Student: A loop tyrosine on our target, the PKD domain-containing protein from Dermacoccus, meets the helix of a 69-residue minibinder.

Target: MSGVEAGVDFTSPTVPAASPQGETVTQVAVPTYTPEEAAAQAWTTQIFTKPGVDIQPVGNTTLTGLPTYFRAAFGAEGLAPGESVTTTVLGHTVTIRPASALYTYHYGDGTSHGPTPDAGGVYPSGAVTHTYARKGVVNTRIDVTLTGEFRIGGGAWQPIPGSTTVAGTPEQLTVAILQSRLHH

Starting binder: DEDDLEKELSDFVMKVAQRAMMGGPDYGDMEYDPETNIVIIRERIDGKNVIFYFDLDRLELEARILDSN

Modelled complex:
Amino acid sequence: MSGVEAGVDFTSPTVPAASPQGETVTQVAVPTYTPEEAAAQAWTTQIFTKPGVDIQPVGNTTLTGLPTYFRAAFGAEGLAPGESVTTTVLGHTVTIRPASALYTYHYGDGTSHGPTPDAGGVYPSGAVTHTYARKGVVNTRIDVTLTGEFRIGGGAWQPIPGSTTVAGTPEQLTVAILQSRLHH
Amino acid sequence: DEDDLEKELSDFVMKVAQRAMMGGPDYGDMEYDPETNIVIIRERIDGKNVIFYFDLDRLELEARILDSN
Repeated sequence: MSGVEAGVDFTSPTVPAASPQGETVTQVAVPTYTPEEAAAQAWTTQIFTKPGVDIQPVGNTTLTGLPTYFRAAFGAEGLAPGESVTTTVLGHTVTIRPASALYTYHYGDGTSHGPTPDAGGVYPSGAVTHTYARKGVVNTRIDVTLTGEFRIGGGAWQPIPGSTTVAGTPEQLTVAILQSRLHH
Repeated sequence: DEDDLEKELSDFVMKVAQRAMMGGPDYGDMEYDPETNIVIIRERIDGKNVIFYFDLDRLELEARILDSN
């Protein structure tokens, strides 16, 4: 009977008990893994949410000279900062989560801000703003760099070595010039 | 002082544009006409009443200075 391993080809045990025909049959041991190895595999295979860009002004048109507000937006697909997932892998049931998130704002005009833990905000109090100098169309993007933690049952959170950078979904922004008139 | 008013209006234009374009749950005293997509902002500047009309489609701002009465 073959041993069943989730997604990894380990050798199957074979136990022929009925016939001694001058050959020795050896069962191959199934490898054991540590909880740390299981957590690392769970993290490596985890799909994380790609951050989107929420922009103000709403409708994705801004003006030269107008502070534009940026905020990371996470949809429902994948694991996002603030969420956790429990999975069974390599014989262990582990819970993993993003432990830290750092955001990098690419404004599409050759400039950027971050890495920063600030996920952005909205007018008027958001701290992540950018003021464009030239009219045109730019593609903005927010990338997130995550570190992970894991735990077993209700135990303490433990770090998962390494980090992962998730490239965000681009968001187009039109930069226009304000036209004004004064009537007496 | 007409020069003082024009200077102050020029400085105020981007603030008005910001208020109109950032649109949010707290528009305050701004009026919005959905049929024309125009935001109307009434301010008192340098002792005069001023009405701003911001066309959100054209990104154009017109300011009208009213008599003191």

How do they fit together?

Tutor: Every structure and effect here is computed, not measured. The helix lies against that tyrosine, Tyr123, and target Leu66, Leu178 and Leu182. The binder's fourth strand, including positions 59 to 65, pairs backbones with target Gln179, Arg181 and His183. Numbers above 69 always mean target residues; lower ones are the binder's unless specified. Each mutant is made from the reference, the best design so far.

Student: Glu6 touches Leu182, Val13 Leu178, Leu59 target Leu63, and Glu62 His183. Would Glu6Asp, Val13Ile, Leu59Arg and Glu62Asp make predicted binding worse or better?

Tutor: Neither, as modelled. The aspartates hydrogen-bond to His184 and His183, and Arg59 reaches target Thr61, but Ile65 leaves Leu182, perhaps offsetting this.

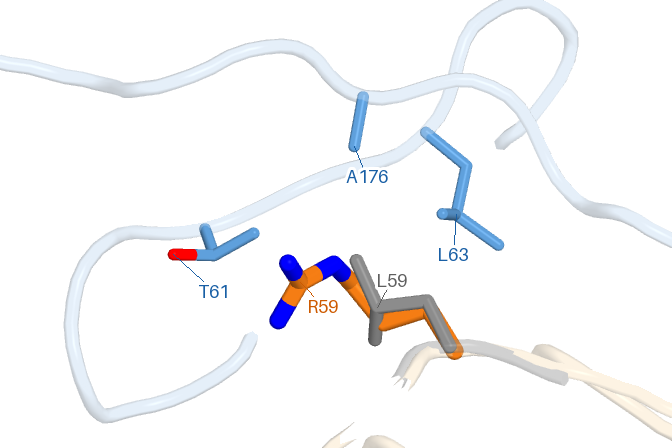
Leu59Arg near target Thr61 and Leu63, with the old side chain gray, the new orange and target residues blue. Each close-up shows one of several predicted models, with close polar atoms joined by dashes; only those that persist from model to model count as bonds in the text.

Student: Glu2 hydrogen-bonds to His184, while Glu8 has no lasting contact. Your verdict on Glu2Ile, Glu6Asn, Glu8Leu and Leu59Lys: help, hindrance or neither?

Tutor: Neither, by prediction. Ile2 touches His184 without the hydrogen bond, and Lys59 meets target Thr61 and Leu63. Its long carbon chain may substitute for leucine.

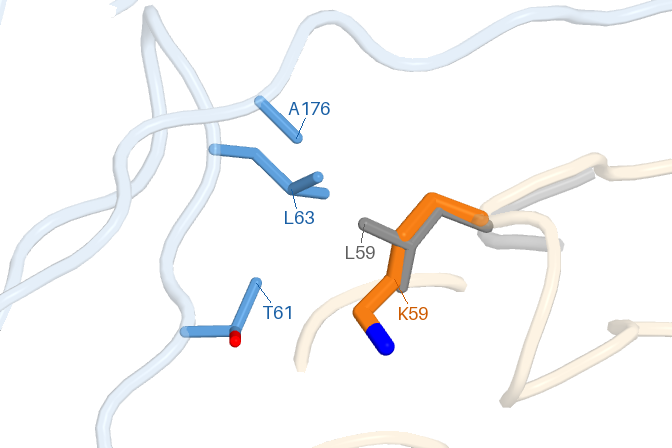
Leu59Lys beside target Thr61 and Leu63.

Student: Glu6 and Ile65 both rest on Leu182. Is weaker binding predicted with Glu6Asp and Ile65Val?

Tutor: No, better binding is predicted, and this becomes the reference. Asp6 hydrogen-bonds to His184, Val65 touches it, and Glu62 and Arg64 gain contacts with His183. The shorter side chains may together let these histidines settle closer.

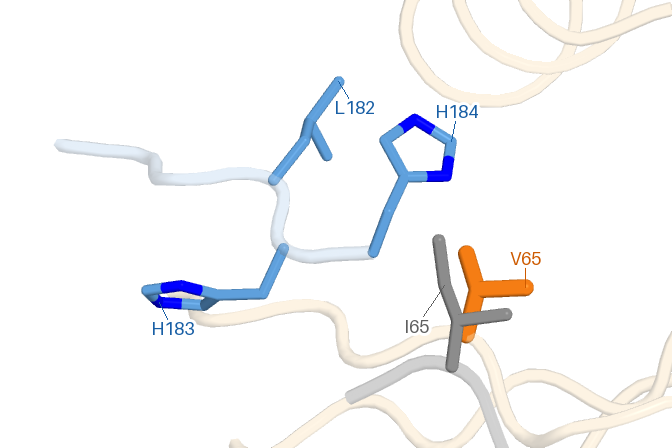
Ile65Val beside target Leu182, His183 and His184.

Student: Met14 and Gln18 touch target Leu66, Glu60 touches Gln179, and Ala63 pairs with Arg181 and His183. Quick check on Met14Asn, Gln18Met, Glu60Ser and Ala63Tyr: gain, loss or wash?

Tutor: A predicted loss. Asn14 only grazes target Leu66. Tyr63 lies against Leu182, but its backbone bond to Arg181 disappears, as does Val65's to His183. The ring may disturb strand pairing.

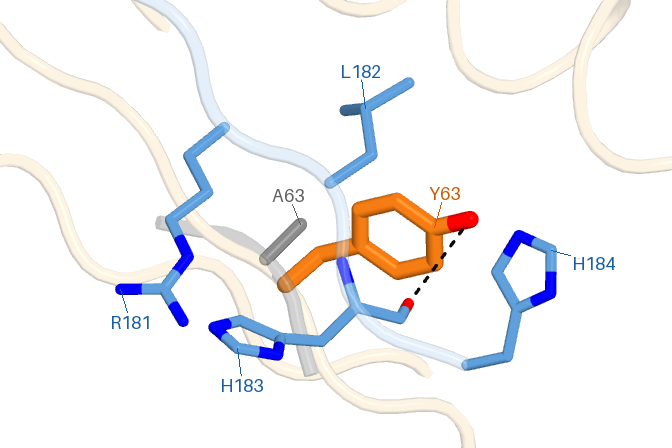
Ala63Tyr beside target Arg181 through His184.

Student: Arg19 brushes Tyr123, and Arg64 rests on His183. Would Arg19Lys with Arg64Gln be a gain or a loss?

Tutor: Neither is expected. Lys19 has no lasting contact, Gln64 skims the histidines, and Glu62 leaves His183, suggesting those side-chain contacts are dispensable.

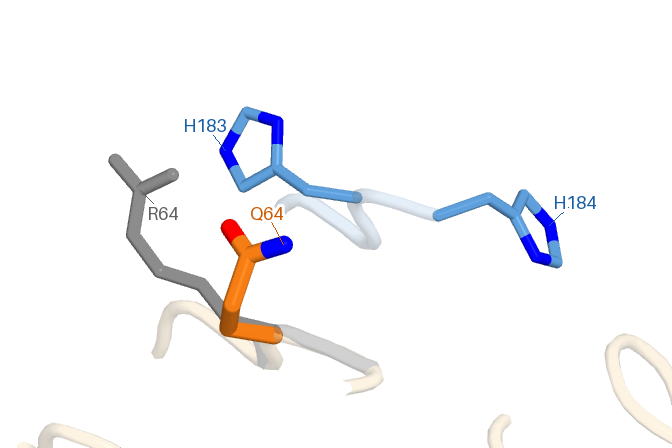
Arg64Gln beside target His183 and His184.

Student: Ser10 grazes Leu182, and Gln18 touches Tyr123. Hypothetically, would Ser10Ile, Gln18Arg, Arg19Gly and Leu59Lys make modelled binding worse or better?

Tutor: Far worse, in the prediction, with no reliable placement to supply contacts. Glycine may destabilize the helix, though any of the mutations could contribute.

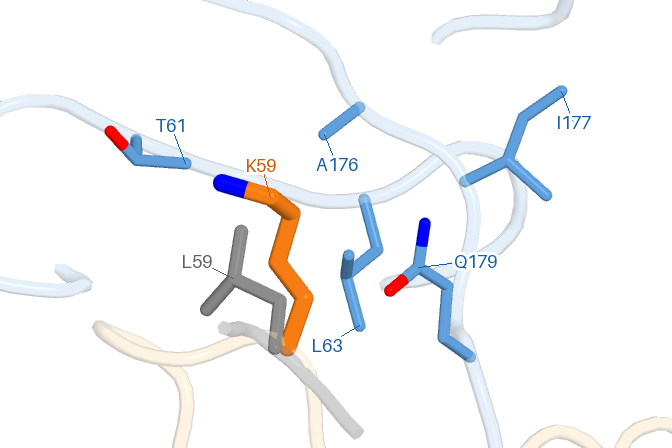
Leu59Lys with target Thr61, Leu63 and Gln179.

Student: Leu5 brushes His184, Asp6 hydrogen-bonds to it, and Leu61 rests on Ser180. Are Leu5Phe, Asp6Ser, Arg19Lys and Leu61Phe a help, a hindrance or neither?

Tutor: A large predicted hindrance. Ser6 lacks the hydrogen bond, while Phe61 keeps its backbone pairing and reaches Leu178. The lost bond or the ring's bulk could be responsible.

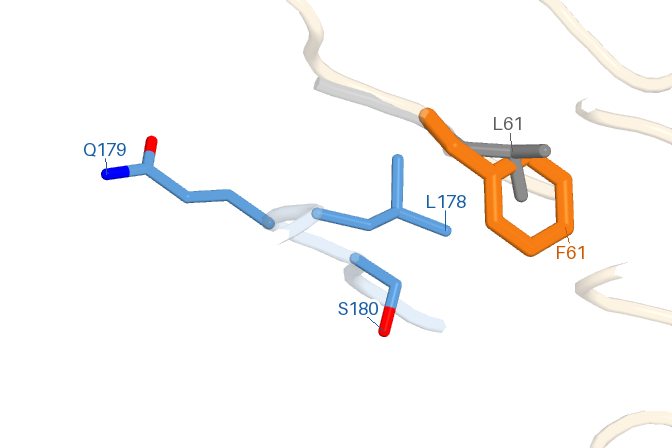
Leu61Phe beside target Leu178, Gln179 and Ser180.

Student: Glu2 bonds to His184 and Arg64 touches His183. Gln18 and Met22 share Tyr123, with Met22 also meeting target Gln56, Pro57 and Tyr69. Is weaker binding expected from Glu2Arg, Gln18Glu, Met22His and Arg64Tyr?

Tutor: No, stronger binding is predicted, making this the reference. The new residues keep most partners, though Arg2 lacks the hydrogen bond and His22 misses target Tyr69. Ala17 now touches Leu178, and Glu62 lies against Arg181. The overall fit may be closer, but no single mutation can take credit.

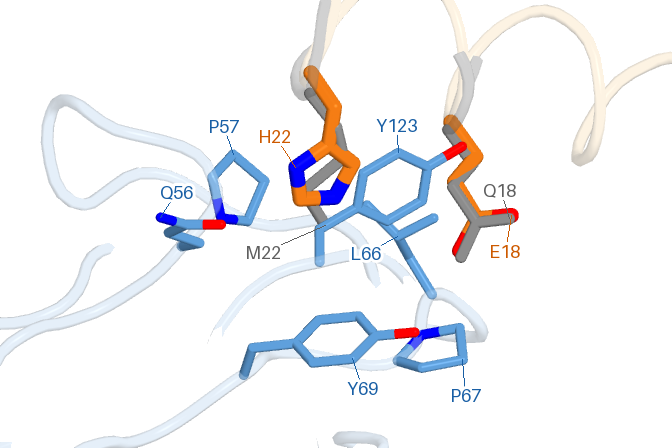
Met22His and Gln18Glu near target Gln56, Pro57, Leu66 and Tyr123.

Student: Leu9 touches Leu182, Glu18 Tyr123, Phe54 Leu178, and Glu60 Gln179. Leu9His, Glu18Asp, Phe54Arg and Glu60Leu: gain, loss or wash?

Tutor: A large computed loss, and the binder's placement is uncertain. Putting polar or charged groups against the target's leucines plausibly spoils hydrophobic packing.

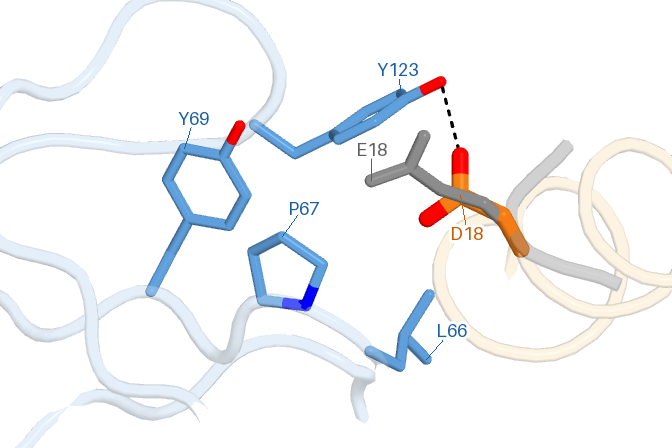
Glu18Asp with target Leu66 and Tyr123.

Student: Glu18 meets target Leu66 and Tyr123, and Leu61 meets Ser180. Would Glu18Asp with Leu61Ile be a gain or a loss?

Tutor: A predicted loss. Asp18 hydrogen-bonds to Tyr123 and Ile61 reaches Leu178, but Ala17 leaves Leu178. Altered packing there may outweigh the added bond.

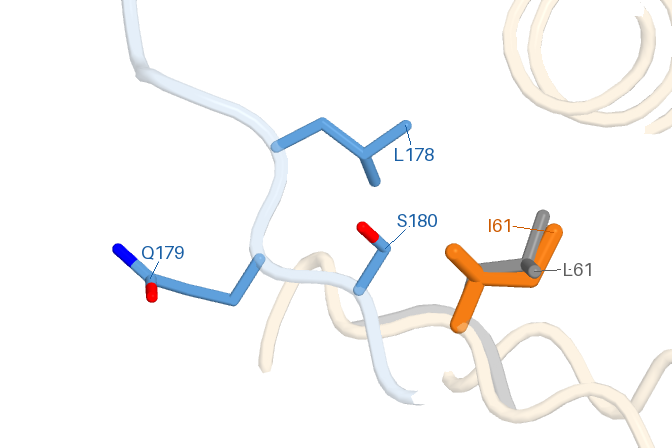
Leu61Ile beside target Leu178 and Ser180.

Student: Leu9 rests on Leu182, and His22 on target Gln56, Pro57 and Tyr123. Is Leu9Ile with His22Phe expected to bind worse or better?

Tutor: Neither, as modelled, so the reference stands. Ile9 keeps Leu182, and Phe22 adds target Leu66 and Tyr69, while Ala17 leaves Leu178. Both positions seem to tolerate some reshaping.

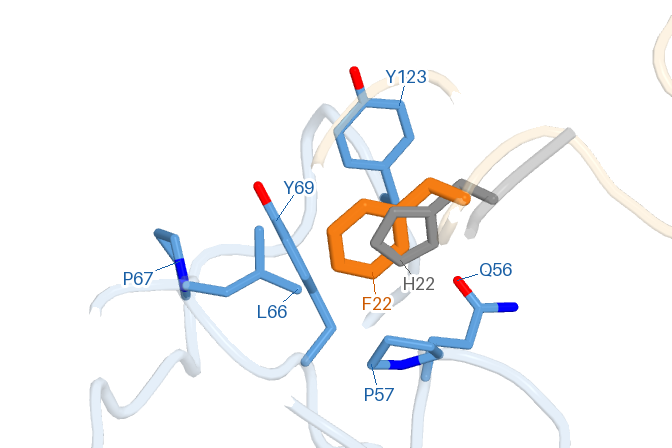
His22Phe near target Pro57, Leu66, Tyr69 and Tyr123.

Student: Leu5 and Asp6 adjoin His184, Glu18 meets Tyr123, and Glu62 forms a salt bridge with Arg181. Your verdict on Leu5Gly, Asp6Lys, Glu18Arg and Glu62Leu?

Tutor: A major predicted hindrance. The binder shifts, Lys6 touches the histidines, and Arg18 and Leu62 have no lasting contact. Removing three acidic groups may spoil the polar match.

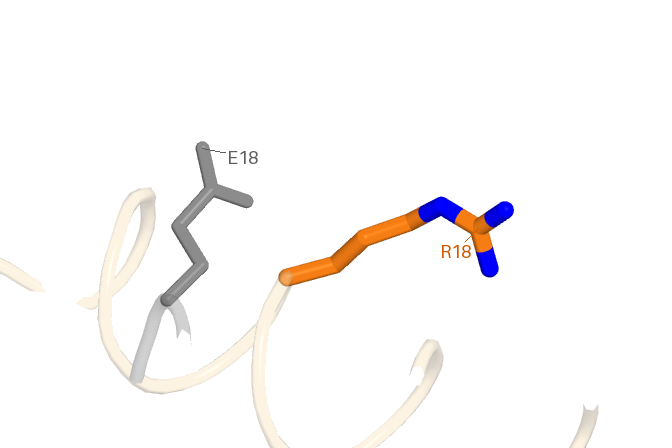
Glu18Arg, with the old binder overlaid on the new pose and no target residue near enough to draw.

Student: Tyr32, on the first strand, has no regular partner, while Leu59 touches target Leu63. Is weaker binding expected from Glu18Gln, Tyr32His, Leu59Arg and Glu62Asp?

Tutor: Yes, weaker binding is predicted. Gln18 keeps its partners and Arg59 hydrogen-bonds to target Thr61, but Asp62 lacks the salt bridge. That may matter, although the earlier mutant containing Glu62Asp holds level against a reference without that bridge.

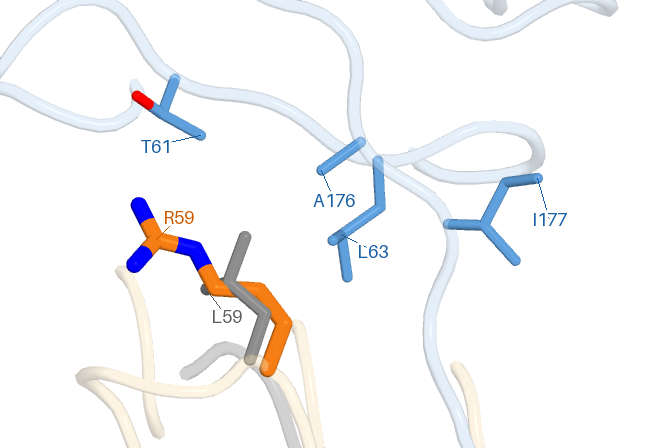
Leu59Arg beside target Thr61 and Leu63.

Student: Val13 sits against Leu178, and Glu18 against target Leu66 and Tyr123. Val13Leu with Glu18Met: gain, loss or wash?

Tutor: Loss, by prediction. Met18 adds target Pro67, but Leu13 only skims Leu178 and Ser180. Either poorer packing or the missing charge could explain it.

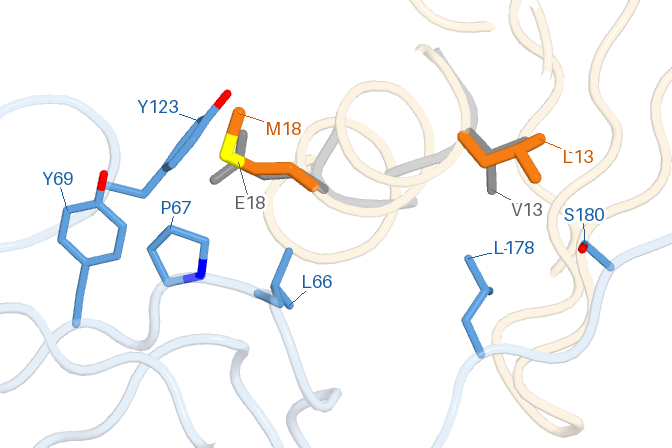
Glu18Met and Val13Leu near target Leu66, Pro67, Tyr123 and Leu178.

Student: Ala17 touches Leu178, and Leu61 Ser180. Would Ala17Ser with Leu61Phe be a gain or a loss?

Tutor: A large predicted loss. Phe61 reaches Leu178, while Ser17 merely grazes it and Val13 loses it. The ring may crowd the helix away.

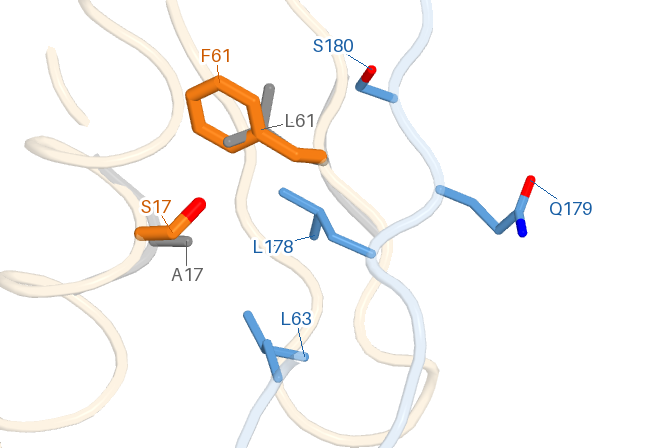
Leu61Phe and Ala17Ser near target Leu63, Leu178 and Ser180.

Student: Leu61 and Ala63 both pair with the target strand. Would Leu61Trp with Ala63Trp make predicted binding worse or better?

Tutor: Far worse, as computed. Trp61 stays paired, but Trp63 loses its backbone bonds, and the helix loses contacts with Leu182 and His184. There is probably too little room for both rings.

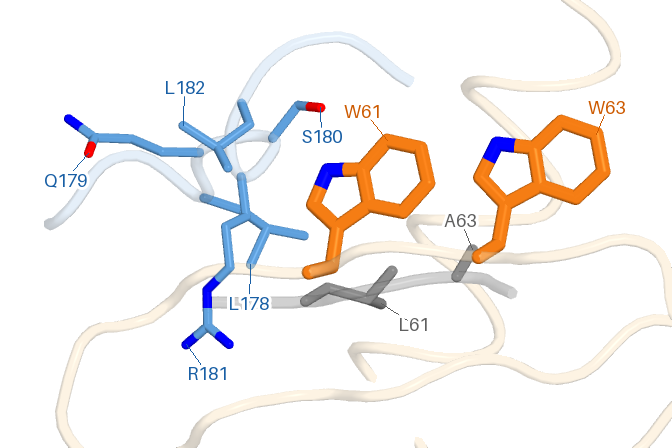
Leu61Trp and Ala63Trp along target Leu178 through Leu182.

Student: Arg2 touches His184, Leu5 brushes it, Arg19 brushes Tyr123, and Met21 meets target Pro57 and Leu63. Are Arg2Ser, Leu5Thr, Arg19Met and Met21Trp a help, a hindrance or neither?

Tutor: A severe predicted hindrance. Trp21 adds target Thr61 and Thr62, but Ser2 and Thr5 lack lasting contacts, and Val13 and Ala17 leave Leu178. Tryptophan may prop the helix up.

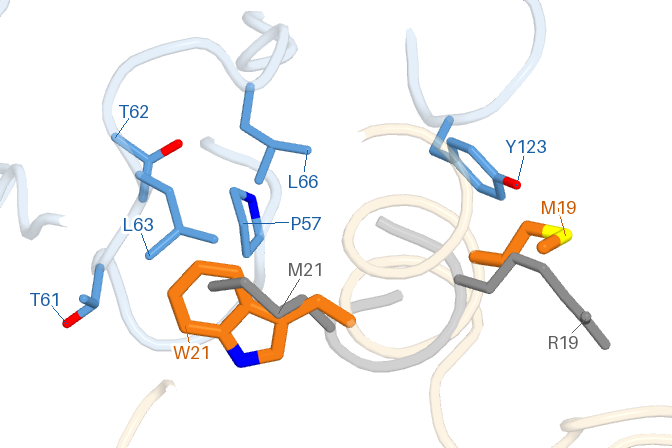
Met21Trp and Arg19Met near target Pro57, Thr61, Leu63 and Tyr123.

Student: Which design comes out best?

Tutor: The predictions favor the one carrying Glu2Arg, Glu6Asp, Gln18Glu, Met22His, Arg64Tyr and Ile65Val, whose interface is modelled with confidence.

Its sequence: DRDDLDKELSDFVMKVAERAMHGGPDYGDMEYDPETNIVIIRERIDGKNVIFYFDLDRLELEAYVLDSN

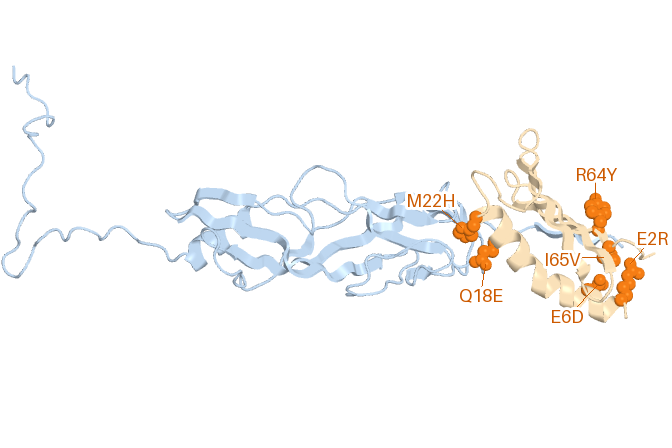
The final complex, with the target pale blue, the binder pale orange and side chains changed from the start as orange spheres.

Student: So what does this target want from a binder?

Tutor: The predictions favor a strand whose positions 59, 61, 63 and 65 pair with target Gln179, Arg181 and His183, with leucine at 61 and a small alanine at 63. Nonpolar Val13, Met14, Ala17 and Phe54 cover Leu178, Leu9 covers Leu182, and Met21 meets target Pro57 and Leu63. Acidic residues suit the edges: Asp6 by His184, Glu18 by Tyr123 and Glu62 by Arg181. Positions 22, 59 and 64 appear more tolerant.

Because the mutations come in groups, these preferences are inferences. The predictions argue against large rings at 21, 61 or 63, glycine in the helix, arginine at 18, and polar replacements facing the target's leucines.